# Shaping a nanobody against a Photorhabdus Lar protein

The starting design is a 126-residue nanobody (VHH) that the prediction cannot place on its target with any confidence. That target is a Lar-family restriction alleviation protein from Photorhabdus, or possibly one domain of it.

Target sequence: MKDELNLPCECGGTAVLCWSLWGDKYSYRHKCVRCQDESISYDTPEESASAWMKRMSEAIENHFKTQ

Starting binder: QVQLQESGGGLVMTGGSLRLSCAVSGRILSNMIMAWFRQAPGKEREFVSGMFWGGGVSYSADSVKDRFTISRDKTKNTVYLQMNSLKPEDTAVYYCAALSLGGSGTRTLRDIIAYWGQGTQVTVSS

Predicted complex (target, then binder):
């Protein structure tokens, strides 16, 4: 997978795109290589990336609200 | 460490565009998140847009996602925020930030090491 789909993780590590094949249909998710946190599966890599980054953005924003 | 300087702010009419720049000096690691935040008078600082320094996917707050685009130029060590279709509610001081997520390896965000610029004012008039 291209480096364009690597995403930050709340743990400080990097989440990578993973996929599974079920018959002739792929599903996609992100998994952090450091802490092993793993998302649910999505129909496209872009949906997986978007969901992961939404979670990351919310965590970062909350961090600065509680400072 | 890392020093950040924003530029490109100013006064613009509703519907207009501006491009903010953030000059970065010091050592930036590819696993850092480059981000823009903004703060309007009397309001809390809020996230605008972010991306990995090393590349990859960017994310913008819902309120700006169709109008603002973050990018960076590794050759010039510069981060940009392209702001289109500006509205009066976009009026704020915009801050560039470099974020290192100082994690313990757990799934919970514990610490962020953040470097901040001094801010650039964007004012959108009717």
């Amino acid at each position: 997978m291209k480096d364009e789909l690597n995403l930050p993780c709340e743990c400080g590590g990097t989440a990578v795109l993973c996929w599974s094949l079920w018959g002739d249909k792929y599903s996609y998710r992100h998994k952090c290589v450091r802490c092993q946190d793993e998302s649910i599966s999505y129909d496209t890599p872009e949906e997986s990336a978007s969901a992961w980054m939404k979670r990351m953005s919310e965590a970062i924003e909350n961090h600065f609200k509680t400072q | 460490q890392v020093q950040l300087q924003e530029s490109g702010g100013g006064l613009v009419m509703t519907g207009g565009s501006l491009r903010l720049s953030c000059a970065v000096s010091g050592r930036i690691l590819s696993n850092m998140i480059m981000a823009w935040f903004r703060q309007a008078p009397g309001k809390e600082r809020e996230f605008v847009s972010g991306m990995f320094w090393g590349g990859g996917v960017s994310y913008s707050a819902d309120s700006v996602k169709d109008r603002f685009t973050i990018s960076r130029d590794k050759t010039k060590n510069t981060v940009y925020l392209q702001m289109n279709s500006l509205k009066p509610e976009d009026t704020a001081v915009y801050y560039c930030a470099a974020l290192s997520l100082g994690g313990s390896g757990t799934r919970t965000l514990r610490d962020i090491i953040a470097y901040w610029g001094q801010g650039t004012q964007v004012t959108v008039s009717s």

Nothing here is measured: every structure and every change in binding comes from a computer model. Residues are numbered sequentially along each chain, not by an antibody scheme. Each step makes one swap in the running best, initially the starting design.

## Step 1: I112S

Binder Ile112, in CDR3, has no reliable contacts to begin with. Introducing I112S is predicted to lower binding to the target. The variant also lacks a dependable pose, so contacts cannot explain the loss.

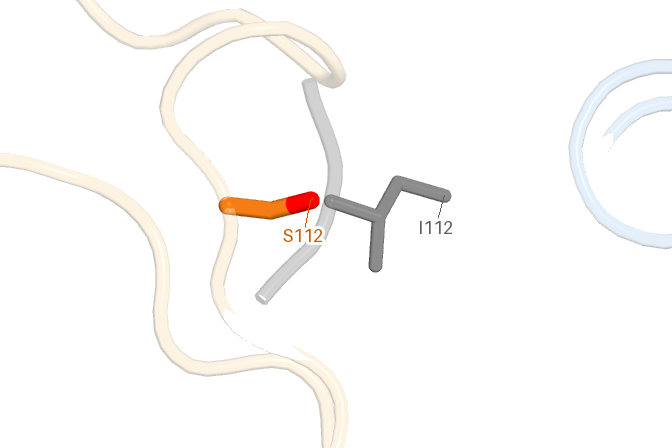
I112S with the old binder laid onto the new pose, old side chain gray and new orange; target residues, blue in these close-ups, are too distant to appear. Throughout, dashed lines are the polar contacts of just the one model drawn; the text counts only contacts that most of the models share.

## Step 2: T108K

Binder Thr108, also in CDR3, has no established partner. T108K yields a binder predicted to grip the target just as firmly as the running best. The added positive charge brings no settled pose, and the swap is dropped.

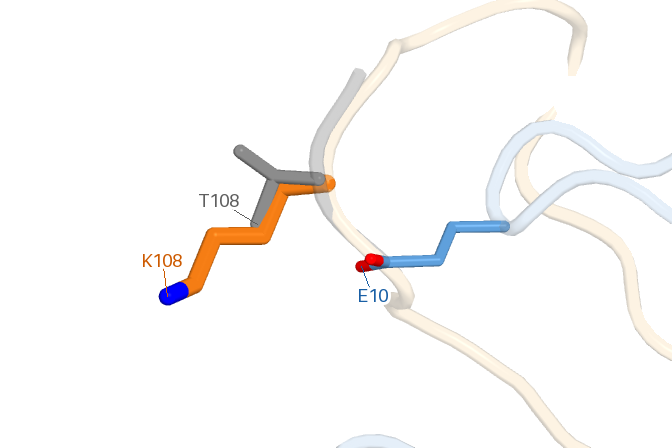
T108K with target Glu10.

## Step 3: A114Y

The contacts of binder Ala114, late in CDR3, are likewise unknown. In the presence of A114Y, predicted binding appears diminished. Tyrosine may be too bulky here, though no reliable pose supports that guess.

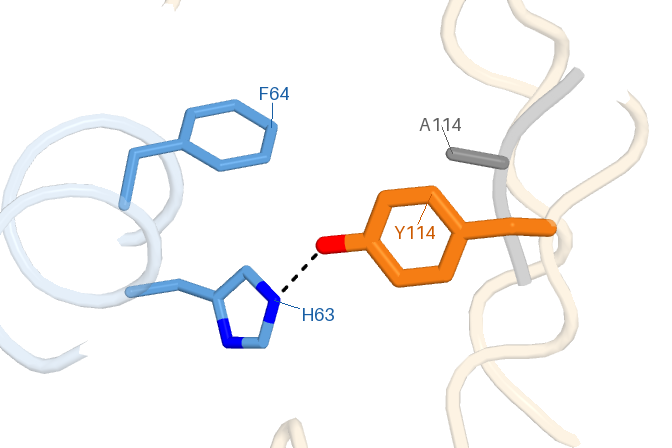
A114Y with target His63 and Phe64.

## Step 4: L99I

Binder Leu99, early in CDR3, cannot yet be assigned contacts. Carrying L99I, the binder is expected to bind like the running best. Ile99 grazes target Ile60 and Phe64, a hydrophobic patch on a helix. The two isomers seem comparable here, and leucine stays.

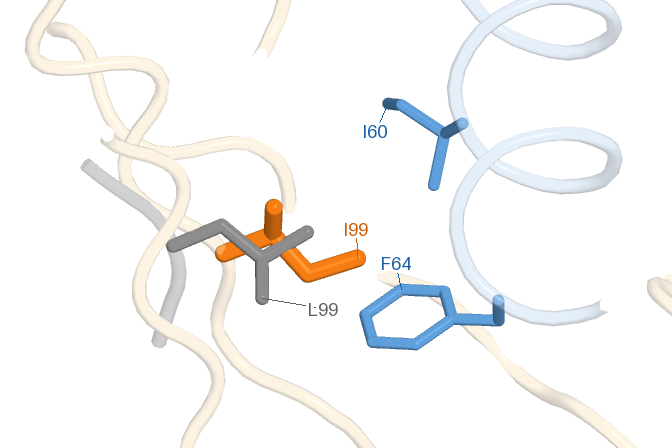
L99I with target Ile60 and Phe64.

## Step 5: T106W

Binder Thr106 lies midway along CDR3, its partners undetermined. If T106W goes ahead, the running best is predicted to remain the better binder. The pose is still uncertain, leaving no structural explanation.

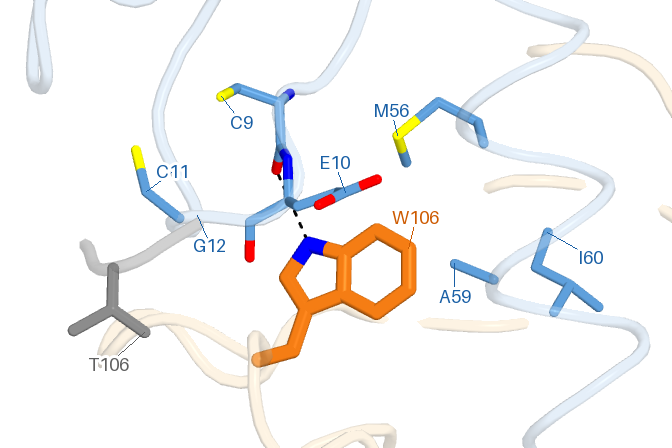
T106W, old binder laid onto the new pose, with target Cys9 to Gly12, Met56, Ala59 and Ile60.

## Step 6: T106Y

The same unplaced threonine now becomes tyrosine. Introducing T106Y is expected to weaken binding. Again no trustworthy pose emerges, but two aromatic replacements faring poorly suggest that large rings do not suit this position.

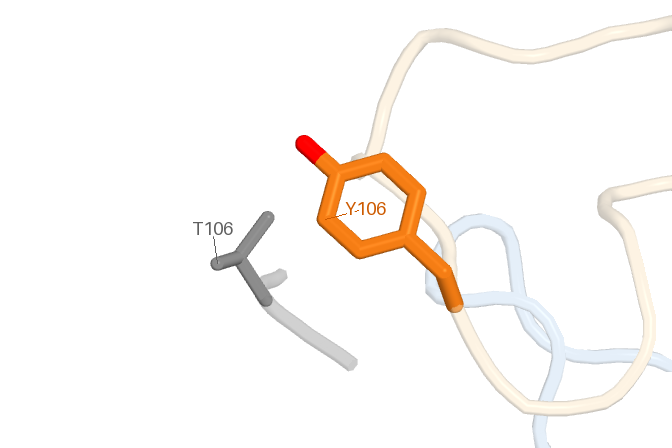
T106Y, old binder laid onto the new pose, with no target residue near enough to draw.

## Step 7: F52A

Binder Phe52, in CDR2, has no defined contacts. F52A yields a binder predicted to grip the target more firmly, and it becomes the running best. The complex now has a usable pose, with Ala52 resting against Pro8 on a target strand. The phenyl ring may have obstructed close approach, so removing atoms can improve a fit.

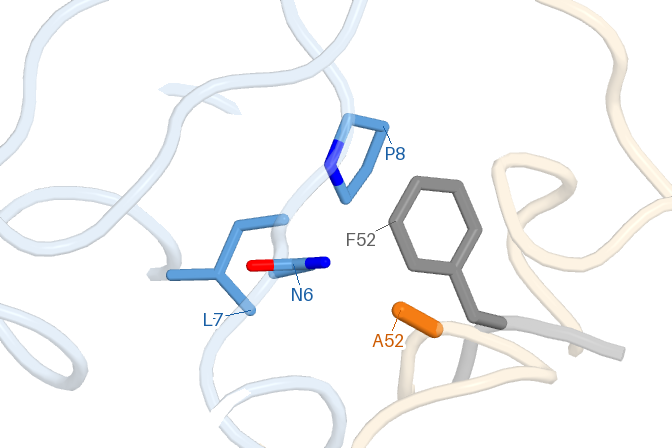
F52A with target Asn6, Leu7 and Pro8.

## Step 8: T106S

In this pose, binder Thr106 brushes target Glu10 and Cys11. In the presence of T106S, modelled binding appears unaffected. Serine keeps only a faint touch on Cys11, suggesting that threonine's methyl group contributes little. The running best stands.

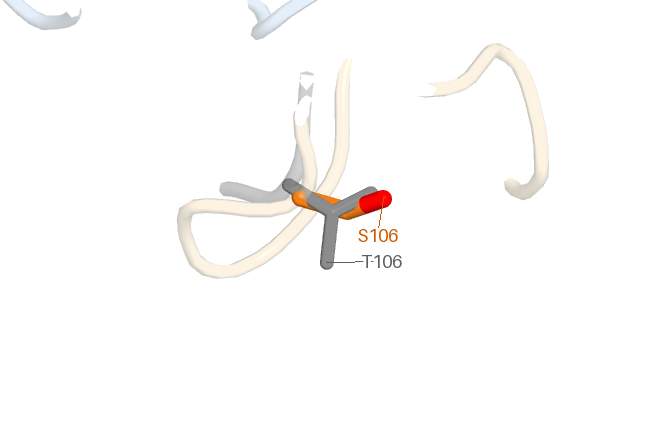
T106S, with no target residue within drawing range.

## Step 9: G105R

Binder Gly105, in CDR3, lightly touches target Cys11 and Arg34. Carrying G105R, the binder is predicted to bind about as well as the running best. Arg105 finds no lasting partner and may simply face solvent. Glycine is retained.

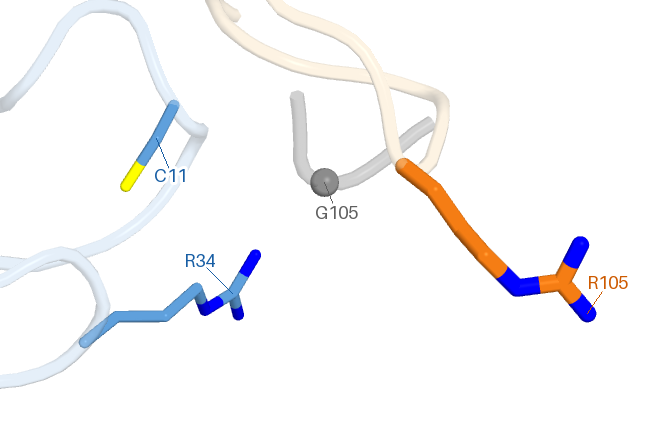
G105R with target Cys11 and Arg34.

## Step 10: I112K

Binder Ile112 now nestles against Ile60, His63 and Phe64 of the target helix. If I112K goes ahead, the running best is expected to keep its lead. The variant loses its defined pose. Burying a charge against this largely nonpolar patch is probably costly, and the earlier serine result also fits a need for hydrophobic bulk.

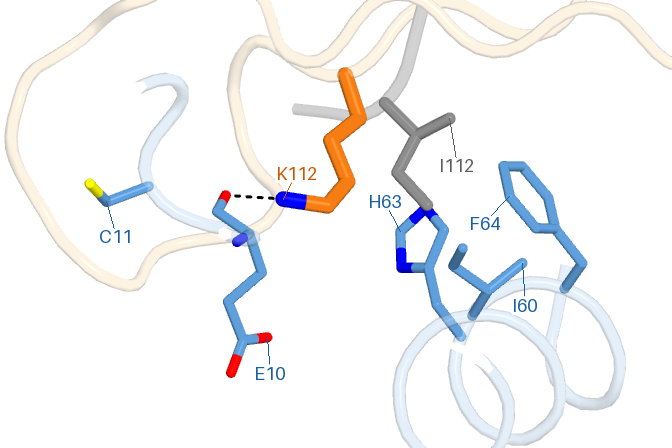
I112K with target Glu10, Cys11, Ile60, His63 and Phe64.

## Step 11: T106V

Binder Thr106 still only skims target Glu10 and Cys11. Introducing T106V is predicted to leave binding intact, and the swap is not kept. Valine makes no persistent contact. The position seems to accept small side chains, polar or not, whereas aromatic ones fared worse in the starting design.

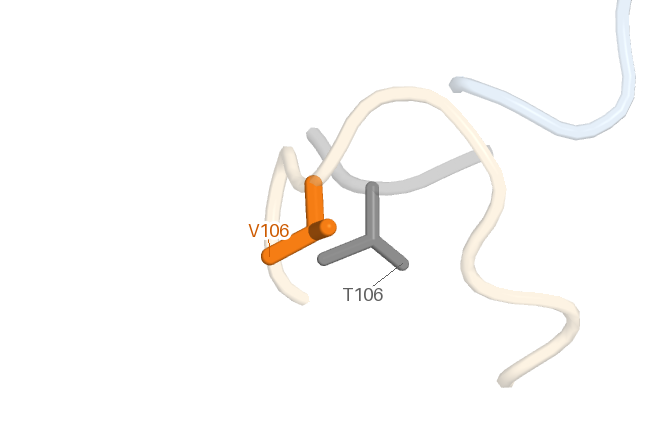
T106V, with no target residue close enough to show.

## Step 12: L99R

Binder Leu99 leans on target Ile60 and Phe64. L99R yields a binder predicted to grip the target far less firmly, and its placement becomes uncertain. Isoleucine was tolerated earlier, so the likely problem is forcing a long, charged side chain into a greasy contact.

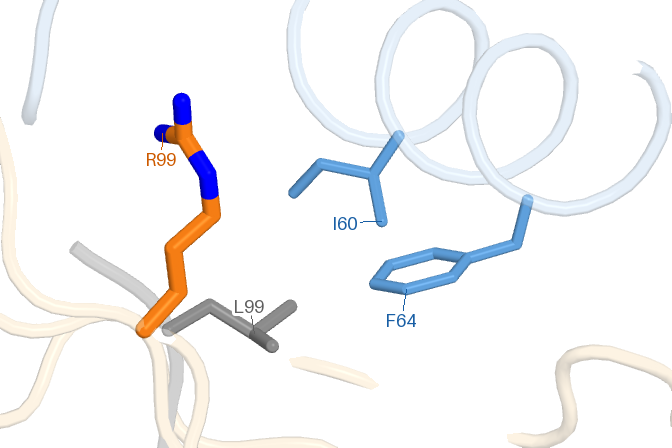
L99R laid onto the earlier design's pose, with target Ile60 and Phe64.

## Step 13: I112L

We return to binder Ile112 and its target partners Ile60, His63 and Phe64. In the presence of I112L, predicted binding appears enhanced, and this variant becomes the running best.

Leu112 packs against His63 and Phe64, while binder Leu109 picks up Ile60. The backbone of binder Gly103 gains a hydrogen bond to target Arg34, and binder Gly105 forms a backbone-to-backbone bond with target Cys11. Moving the side chain's branch point preserves hydrophobicity and may let the whole loop settle better.

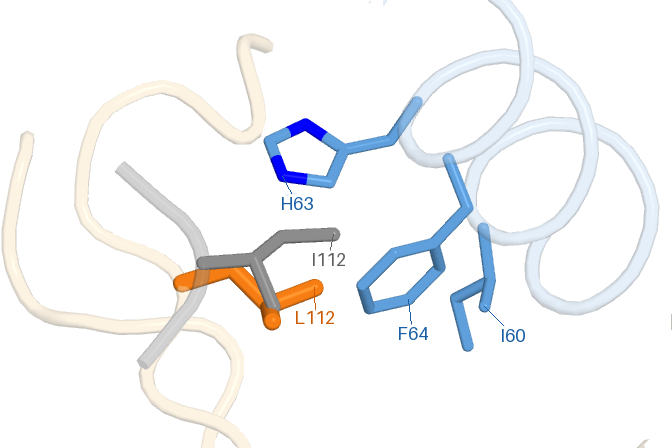
I112L with target Ile60, His63 and Phe64.

## Step 14: G103E

Binder Gly103 supplies that backbone hydrogen bond to target Arg34. Carrying G103E, the binder is predicted to bind worse than the running best. Glu103 merely grazes target Cys11, Gly12 and Arg34, with no salt bridge. The hydrogen bond disappears, as does binder Leu101's contact with target Ile60. The loop probably relies on glycine's small size or flexibility.

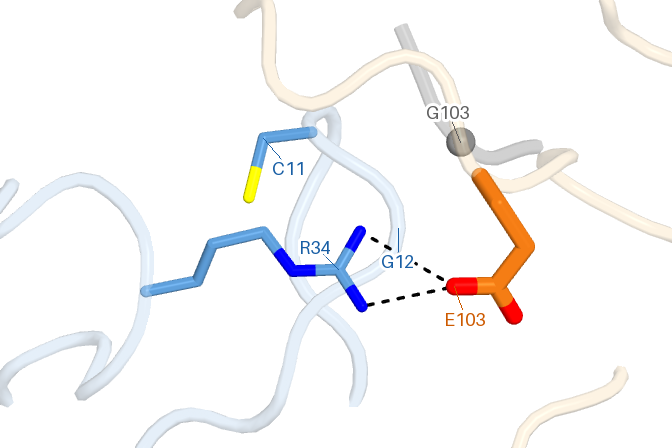
G103E with target Cys11, Gly12 and Arg34.

## Step 15: G55N

Binder Gly55, in CDR2, only just reaches Glu4 in the target's N-terminal loop. If G55N goes ahead, the running best is predicted to be far outperformed, so the swap is carried forward.

Asn55 lies against target Glu4 and hydrogen-bonds to the backbone of Glu4 and Asn6. Elsewhere, binder Ala52 meets target Met53, binder Val57 meets target Leu7, and the backbone of binder Phe47 bonds to target Glu61. An amide suits exposed loop backbone, and this anchor plausibly steadies the surrounding interface.

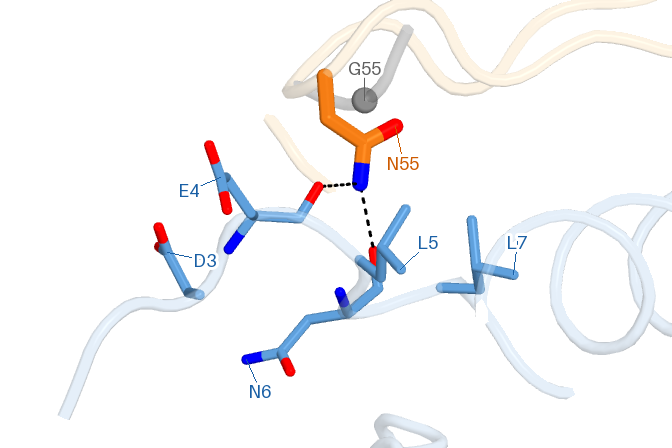
G55N with target Asp3 to Leu7.

## Step 16: R110K

Binder Arg110, in CDR3, has no consistent target contact. Introducing R110K is expected to leave binding much as it is. Lysine finds no partner either, as suits a position outside the interface, and arginine stays.

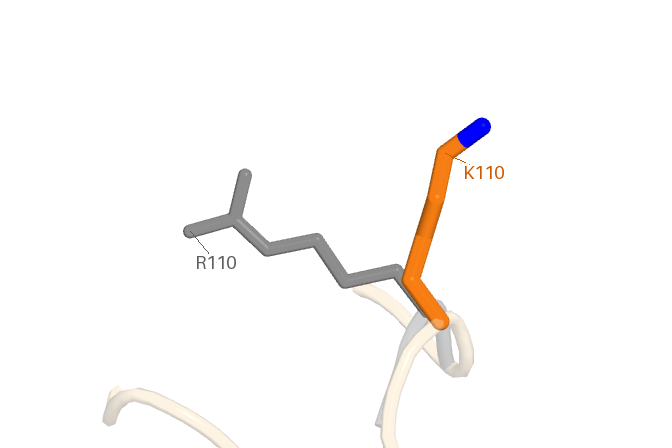
R110K, with no target residue near enough to include.

## Step 17: N55F

Binder Asn55 rests on target Glu4 and bonds to the backbone of Glu4 and Asn6. N55F yields a binder with a much weaker predicted grip. Phe55 packs against target Glu4, Leu5, Leu7 and Ala49, but its ring cannot replace those hydrogen bonds. Binder Phe47, Ala52 and Ala114 also lose their holds on target Glu61, Met53 and Phe64, respectively. Wider local packing apparently cannot make up for the polar anchor.

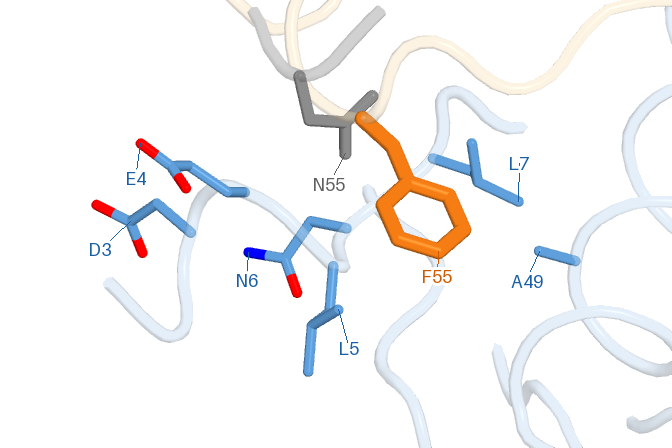
N55F with target Asp3 to Leu7 and Ala49.

## Step 18: L109F

Binder Leu109, in CDR3, bridges target Glu10 and the helix residues Ala59, Ile60 and His63. In the presence of L109F, computed binding appears diminished. Phe109 lies against target Glu10 and Cys11 and gives up the helix, perhaps because its rigid ring cannot fit where leucine does.

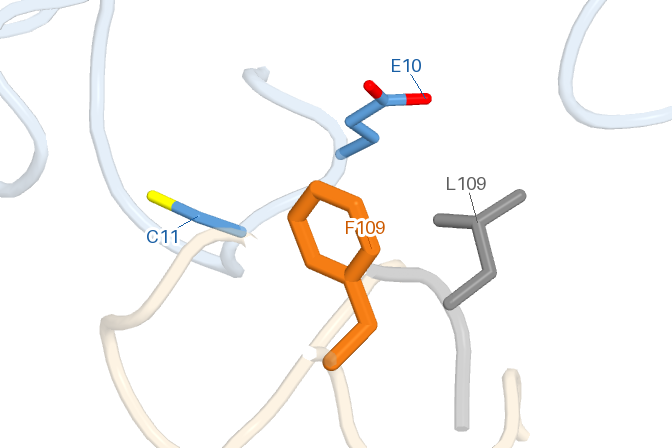
L109F, old binder laid onto the new pose, with target Glu10 and Cys11.

## The resulting design

The best design overall carries F52A/G55N/I112L. It is predicted to bind far better than the start, although its modelled interface is only moderately certain.

Final binder: QVQLQESGGGLVMTGGSLRLSCAVSGRILSNMIMAWFRQAPGKEREFVSGMAWGNGVSYSADSVKDRFTISRDKTKNTVYLQMNSLKPEDTAVYYCAALSLGGSGTRTLRDLIAYWGQGTQVTVSS

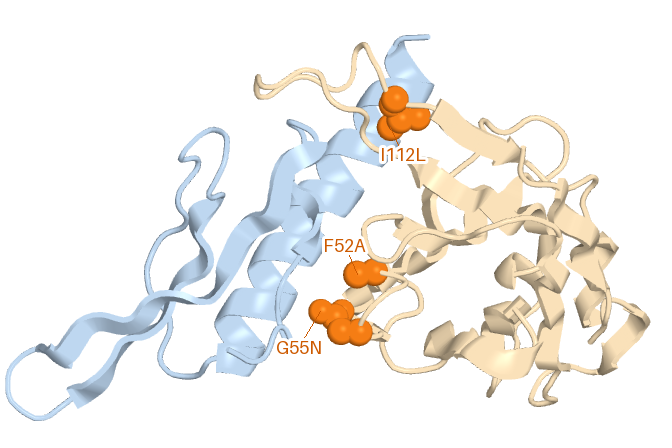
The whole final complex, target pale blue and binder pale orange, with side chains that differ from the start as orange spheres.

## What this target wants

The predictions favor hydrophobic cover for the target helix around Ile60, His63 and Phe64. Binder positions 99, 109 and 112 suit aliphatic side chains, with leucine serving at all three. Binder Ile33 and Leu101 add contacts with target Pro8 and Ile60, while binder Phe37, Ala114 and Trp116 gather around target Phe64.

In CDR2, the predictions favor a small residue at 52 and asparagine at 55 to bond with the target's N-terminal backbone. Nearby, binder Phe47, Val57 and Tyr59 extend the contact along the helix, though none was varied.

The target's loops offer polar partners to CDR3. The backbone of binder Gly103 bonds to target Arg34, those of binder Ser104 and Gly105 bond to target Cys11, and binder Arg107, also unvaried, forms a salt bridge with target Asp37. Glycine looks worth keeping at 103.

The predictions disfavor arginine at binder position 99, serine or lysine at 112, glutamate at 103, and the aromatic side chains tried at 52, 55, 106, 109 and 114. Modest swaps at 106 and 110 make little predicted difference, so the places to concentrate on are those that cover the helix or bond to loop backbone.